Researcher: The target is an archaeal MoaD/ThiS family protein, and the design is a 74-residue minibinder.

Target sequence: MKVKVHYYGLFRDLIGRESEEVVLRDGATAGHIIEEVLSLHPELEGYKESIFISVNHESATTEKVIKESDHISIFPPVGGG

Starting design: NAYDKILDLADEYYRASPEGRILANILWMVYAEGNYTPEELVEKARQRFREKGYENSPVAQKFIEAMEELARQQ

Here is the predicted structure of the unmutated complex.
Amino acid sequence: MKVKVHYYGLFRDLIGRESEEVVLRDGATAGHIIEEVLSLHPELEGYKESIFISVNHESATTEKVIKESDHISIFPPVGGG
Amino acid sequence: NAYDKILDLADEYYRASPEGRILANILWMVYAEGNYTPEELVEKARQRFREKGYENSPVAQKFIEAMEELARQQ
Repeated sequence: MKVKVHYYGLFRDLIGRESEEVVLRDGATAGHIIEEVLSLHPELEGYKESIFISVNHESATTEKVIKESDHISIFPPVGGG
Repeated sequence: NAYDKILDLADEYYRASPEGRILANILWMVYAEGNYTPEELVEKARQRFREKGYENSPVAQKFIEAMEELARQQ
């Protein structure tokens, strides 16, 4: 499945894109999105433990199962700059 | 929807000035902390701006007012 991931602030700067389609297996979780984004953008590795993810405008655990239609956003923590 | 517009507005502030960068990061952290409605998100951001010393900042006031308008459209 393909999901659209939205980037803001520092992540948008480091990645150079506002959003990106990420390819995942069916049944993937929010944790799998984080892993794939880090694989695609190794420059984010230093923020791995500090990434926040929202699914459909609610905070999500890494266990949240993702659907192709979900709205996904990731954020750095404050002061990571 | 209102969340998308507020998050994008925060990115505009992030890019506009050093103070806007700080305020935008605060907004995104508040967004990530809980399952707030758009109106609750704006009110929590206002509280957090006050706590961080931006109560009287014209930039913070404009940002809050713009987010309030976006929250009411939903």

How does the design sit on the target?

Modeller: The prediction cannot place it reliably. All the structures and effects on binding we discuss are computed, with no experimental test behind them. Each variant is compared with the reference, the best design so far, which begins as this one.

Researcher: What do L7F and Y14H do in the binder's first helix?

Modeller: They make a poorer predicted binder, so the reference stays. One enlarges a hydrophobic side chain and the other shrinks an aromatic one, but neither design has a dependable placement, so contacts cannot explain the result.

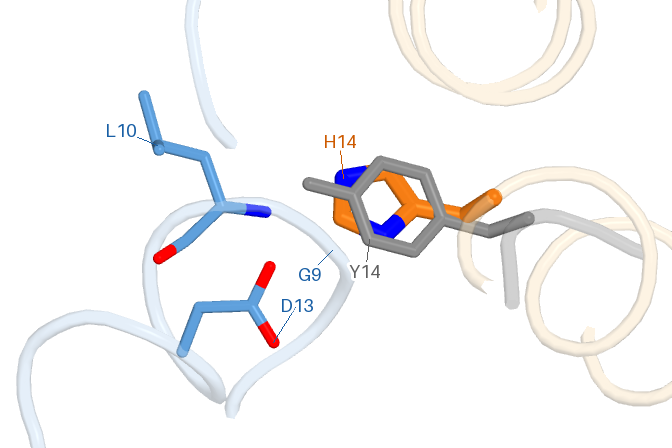
Y14H near target G9, L10 and D13, with the old side chain gray, the new one orange and target residues blue. Each close-up shows one of several predicted models, with close polar atoms joined by dashes; a bond that most other predictions lack is treated as absent in the text.

Researcher: How about Y14A and R15Q in that helix, with R21N in the second?

Modeller: The combination is computed to be unfavorable and is dropped. It removes a ring and two positive charges, and the binder still finds no definite position.

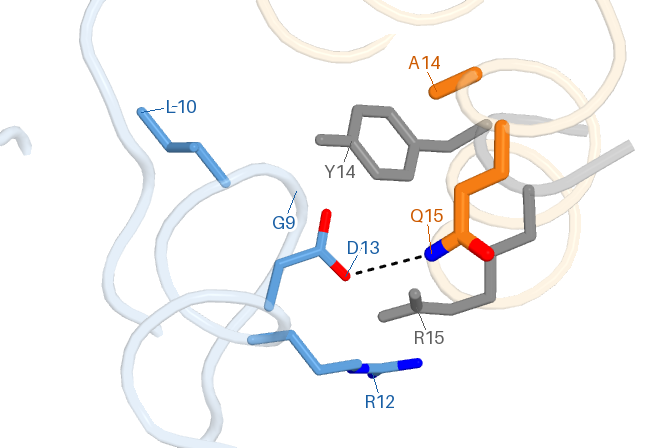
R15Q and Y14A with target G9, L10, R12 and D13.

Researcher: And R21K with Y31F, both in the second helix?

Modeller: Predicted binding is about the same, so the starting design remains the reference. Some contacts do emerge: binder F31 lies against target H57 and F75, while K21 makes no lasting contact.

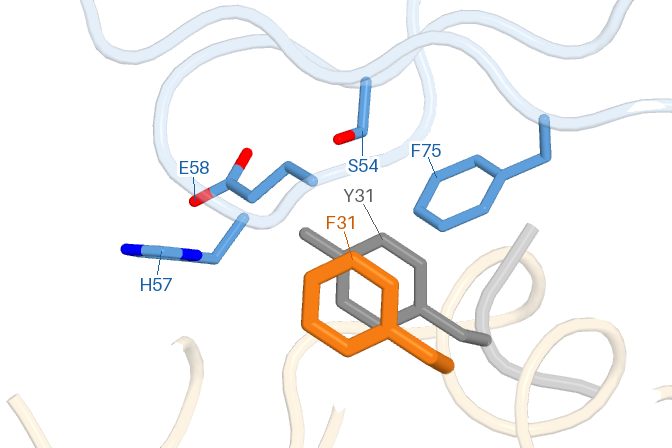
Y31F with target S54, H57, E58 and F75.

Researcher: What happens with E33K alone?

Modeller: It is predicted to boost binding greatly and becomes the reference. The binder now has a defined pose, with K33, at the end of its second helix, resting on target F52. Lysine's hydrocarbon stem can lie along an aromatic ring, and reversing the charge may also suit this surface. With no reliable earlier pose to compare, both explanations are inferences.

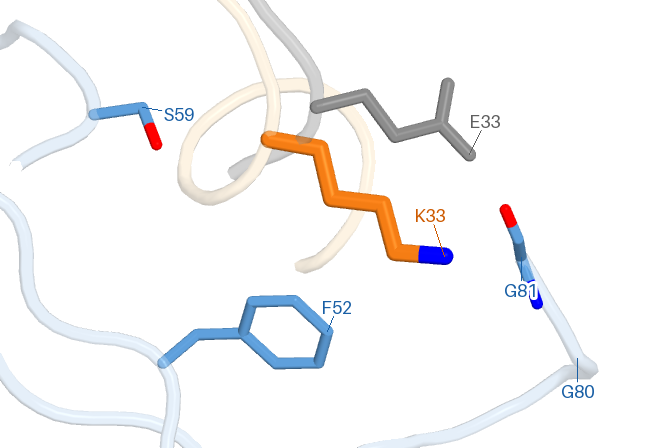
E33K with target F52, S59, G80 and G81.

Researcher: What about adding D11N in the first helix and W28F in the second?

Modeller: That gives a far better predicted binder, and both carry forward. Like the aspartate, binder N11 hydrogen bonds to the target's G9 backbone and touches its R12, though the salt bridge to R12 is gone. Binder F28 meets target Y8, G9 and F75 as tryptophan did, and the smaller ring may fit more easily. Elsewhere, binder Y14 loses a hydrogen bond to target D13, and binder R15 no longer sits near the like-charged target R12. That could relieve repulsion, but neither substitution can be credited separately.

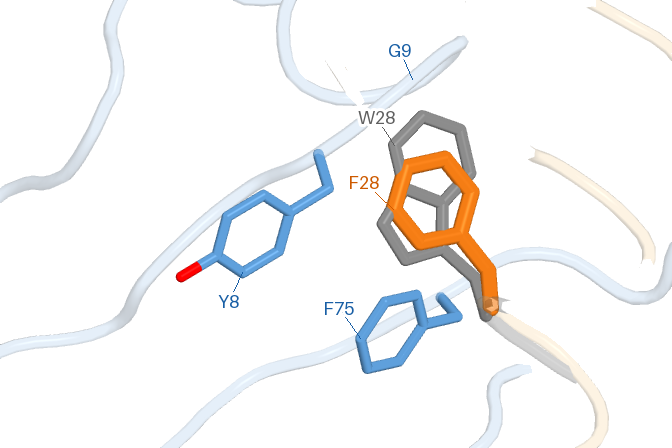
W28F with target Y8, G9 and F75.

Researcher: How do D4E and F63L fare?

Modeller: They are predicted to be very harmful, and the reference is unchanged. Binder D4, in the first helix, hydrogen bonds to target H71, whereas the variant has no trustworthy pose. Glutamate may be too long for that bond. Alternatively, F63, in the fourth helix and without a steady partner on the target, may support the binder's own fold.

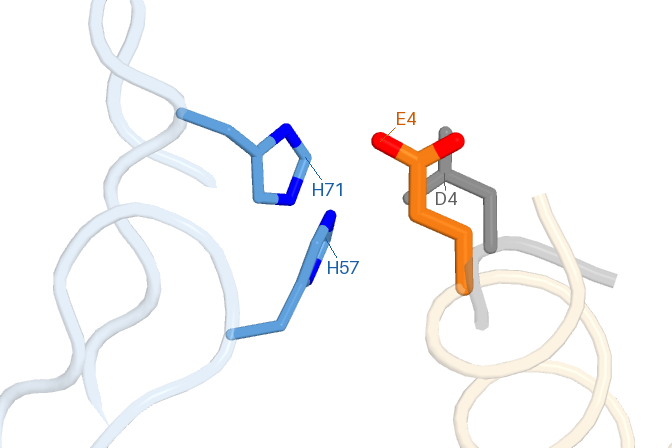
D4E with target H57 and H71.

Researcher: And N1S with Y3H, at the binder's N-terminus?

Modeller: These are predicted to be harmless but bring no gain, so they are not kept. Binder residue 1 only grazes target H57 in either form. At position 3, where the first helix begins, histidine leans on H57 as tyrosine does.

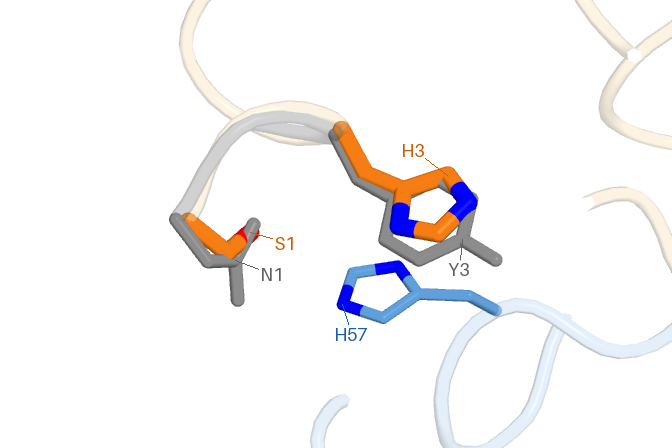
Y3H and N1S with target H57.

Researcher: What does Y3W do there?

Modeller: It is computed to be neutral, and tyrosine stays. The larger ring also lies against target H57, which suggests that this contact accepts aromatic side chains of quite different sizes.

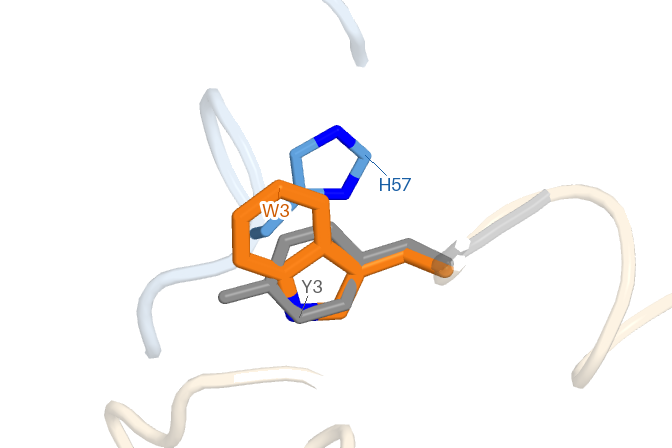
Y3W with target H57.

Researcher: What about L7S and N11K in the first helix, plus M29F in the second?

Modeller: The set is predicted to diminish binding sharply and is discarded. In the reference, binder L7 touches target Y8, N11 bonds to the target's G9 backbone, and M29 nestles among target F52, F75, P77 and V78. The variant cannot be placed reliably. Serine offers less hydrophobic surface, lysine could repel target R12, and phenylalanine is stiffer than methionine, so any of them could be responsible.

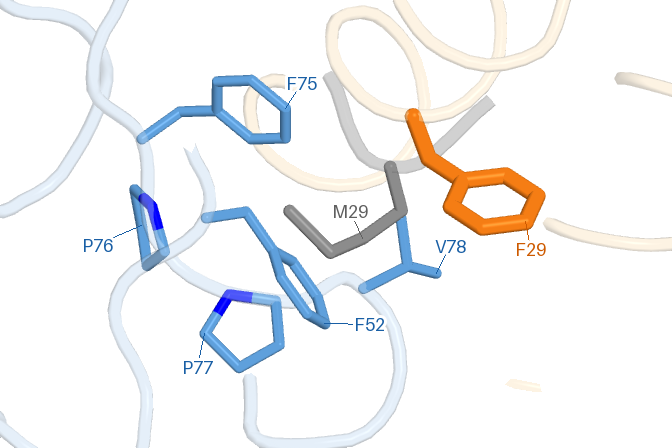
M29F with target F52, F75, P76, P77 and V78.

Researcher: How about N35Y, in the loop after the second helix, with K52V in the third?

Modeller: This is a much poorer predicted binder, so neither is retained. Binder Y35 touches target E58 just as asparagine does. Binder K52 lies along target G80 and hydrogen bonds to its backbone, and valine does neither. Losing that hold on the target's tail is a plausible cost, though the tyrosine may contribute.

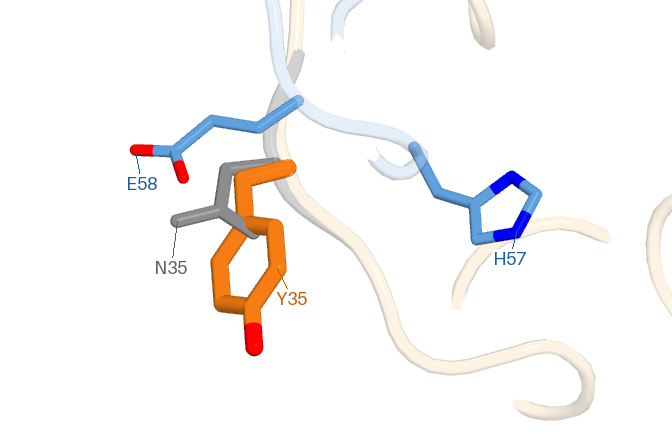
N35Y with target H57 and E58.

Researcher: What comes of N1S, D8E and Q61R together?

Modeller: They are predicted to be helpful, and all three enter the reference. In the binder's first helix, E8 keeps the aspartate's salt bridge to target R12, although it also approaches the like-charged target E18. Binder S1 still just brushes target H57, and position 61, in the fourth helix, has no regular target contact before or after. Glutamate generally favors helices more than aspartate does, but the contacts do not explain the gain.

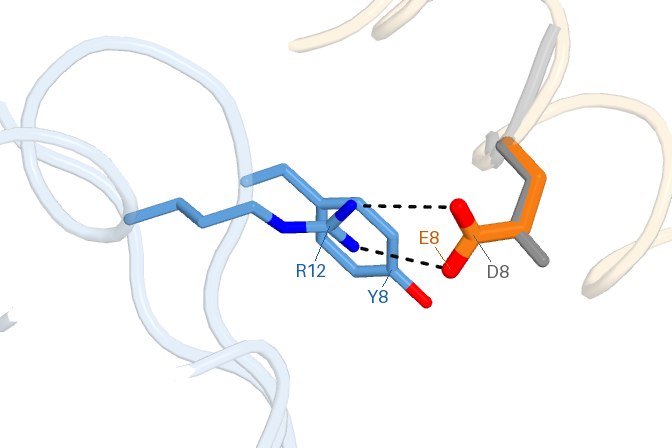
D8E with target Y8 and R12.

Researcher: And E8L on that background?

Modeller: It is computed to be unfavorable, so glutamate stays. Leucine escapes the repulsion from target E18 but gives up the salt bridge to target R12 and only skims target Y8. Binder N11 also loses touch with R12. The charge pair appears to be worth more than the nearby repulsion costs.

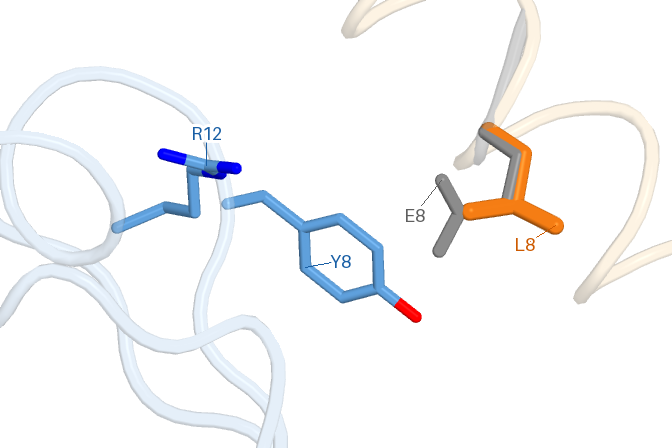
E8L with target Y8 and R12.

Researcher: What about F28L, V30E and A32P, all in the second helix?

Modeller: Predicted binding is greatly diminished, and the reference stands. Binder F28 normally covers target Y8, G9 and F75, while A32 touches F75 and bonds through its backbone to target S59. The variant has no settled pose. Proline could distort the helix, and leucine lacks the flat ring. Binder V30 has no persistent target contact, but a charge there might disturb the fold.

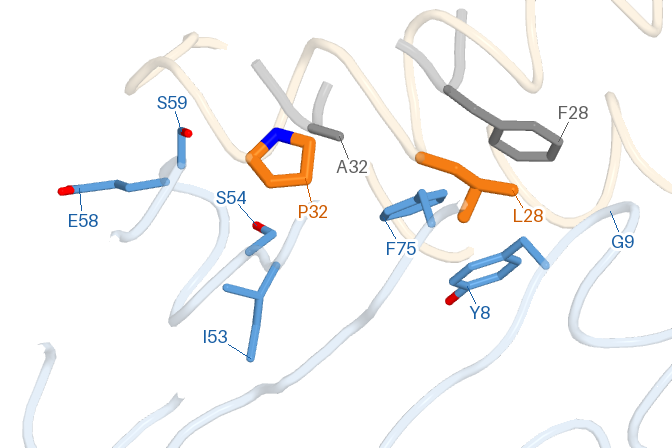
F28L and A32P laid onto the reference pose, with target Y8, G9, I53, S54, E58, S59 and F75.

Researcher: What does N35R do by itself?

Modeller: It is neither a better nor a poorer predicted binder, so asparagine is retained. Arginine keeps this loop's contact with target E58 and adds a salt bridge to it. The cost of displacing water and restraining a long side chain may cancel the attraction.

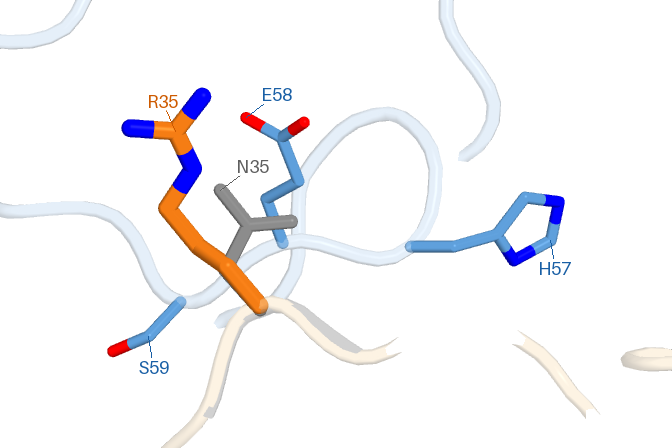
N35R with target H57, E58 and S59.

Researcher: How do Y3F, Y14F and Y31F behave together?

Modeller: They are computed to be strongly unfavorable and are set aside. Each removes a hydroxyl, and the pose becomes uncertain. In the reference, binder Y3 rests on target H57, and Y14 sits against target G9 and hydrogen bonds to the target's L10 backbone. Binder Y31 touches target S54, H57 and F75, with hydrogen bonds to the first two. Those lost bonds are the likeliest cause, although Y31F was part of a neutral pair on the starting design and cannot be singled out.

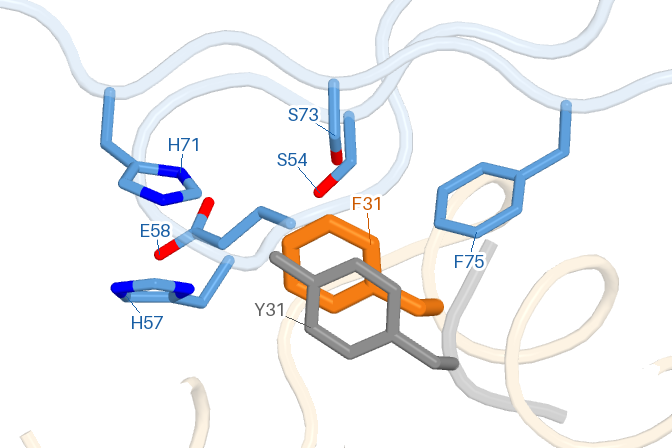
Y31F laid onto the reference pose, with target S54, H57, E58, H71, S73 and F75.

Researcher: And N35M in the loop, with R48Y in the third helix?

Modeller: The pair is predicted to be very harmful and is not adopted. Binder M35 still meets target E58, but Y48 loses the arginine's faint contact with target G80 and G81. Binder M29 also comes away from target F52, F75 and G81. The damage may lie in that loosened hydrophobic contact, though either substitution could cause it.

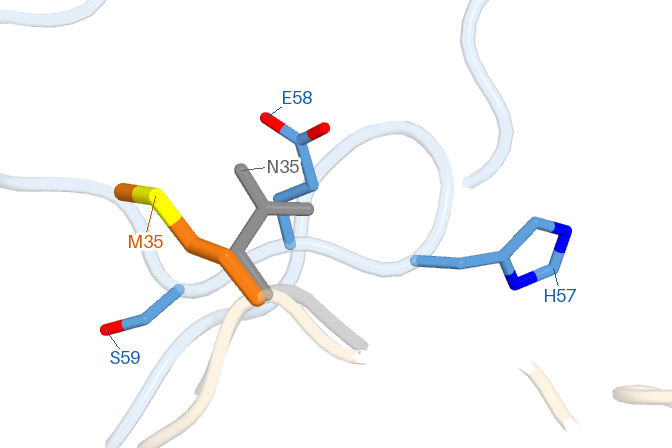
N35M with target H57, E58 and S59.

Researcher: What happens with N11W and Y14Q in the first helix?

Modeller: The result is a far poorer predicted binder, leaving the reference in place. Binder N11 and Y14 ordinarily hydrogen bond to the target backbone at G9 and L10, respectively, and the variant cannot be positioned with confidence. Tryptophan may crowd that loop, while glutamine lacks the ring that lies against G9.

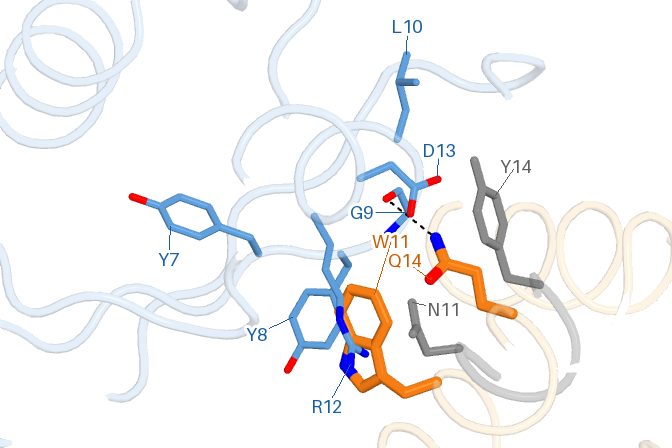
N11W and Y14Q with target Y7, Y8, G9, L10, R12 and D13.

Researcher: How about Y3G with K52S?

Modeller: They are predicted to diminish binding severely, so neither is kept. Binder position 3 loses target H57, and position 52 loses target G80. Binder L7 gains contact with target F75, and N35 gains a hydrogen bond to the target's S59 backbone. However, binder M29 leaves target F75 and G81, and Y31 loses its bond to target S54. Shortening side chains at both edges seems to let the binder shift.

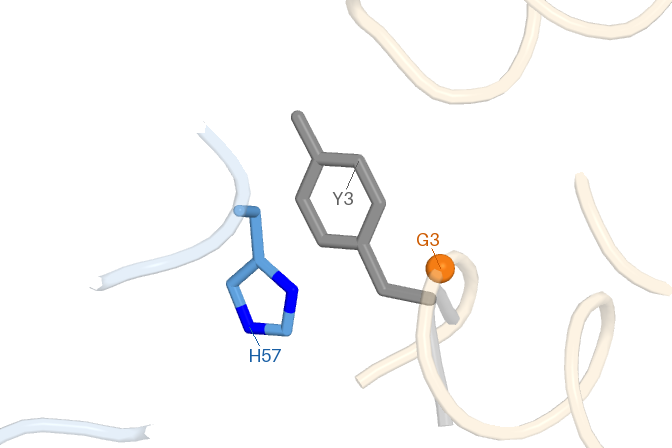
Y3G with target H57.

Researcher: Which design comes out best overall?

Modeller: The one carrying E33K, D11N, W28F, N1S, D8E and Q61R. It is a far better predicted binder than the start, with a confidently modeled interface.

Final design: SAYDKILELANEYYRASPEGRILANILFMVYAKGNYTPEELVEKARQRFREKGYENSPVARKFIEAMEELARQQ

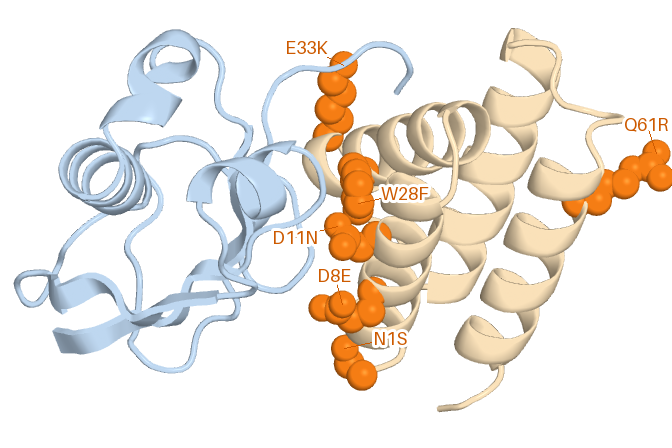
The final complex, with the target pale blue, the binder pale orange and side chains that differ from the start as orange spheres.

Researcher: So what does this target want from a binder?

Modeller: The predictions favor a helix presenting hydrophobic side chains around target F75. Here that means a phenylalanine at binder position 28, a flexible methionine at 29, a small alanine at 32, and a tyrosine at 31 that can also hydrogen bond to target S54 and H57. Lysine at 33, against target F52, is strongly favored over glutamate and is the clearest single gain.

From the first helix, they favor an acid at 8 facing target R12, and asparagine at 11 and tyrosine at 14 to bond with the target backbone at G9 and L10. Aspartate at 4 pairs with target H71, and leucine at 7 meets target Y8. At the edges, they favor a ring at 3 beside target H57 and a long lysine at 52 reaching target G80. A larger ring at 3 or an added salt bridge at 35 brings no predicted benefit.

They argue against trading the acid at 8 for leucine. They also caution against stripping the tyrosine hydroxyls, putting bulk or positive charge at 11, placing proline in the second helix, or cutting back the edge side chains, though those warnings rest on variants with several substitutions at once.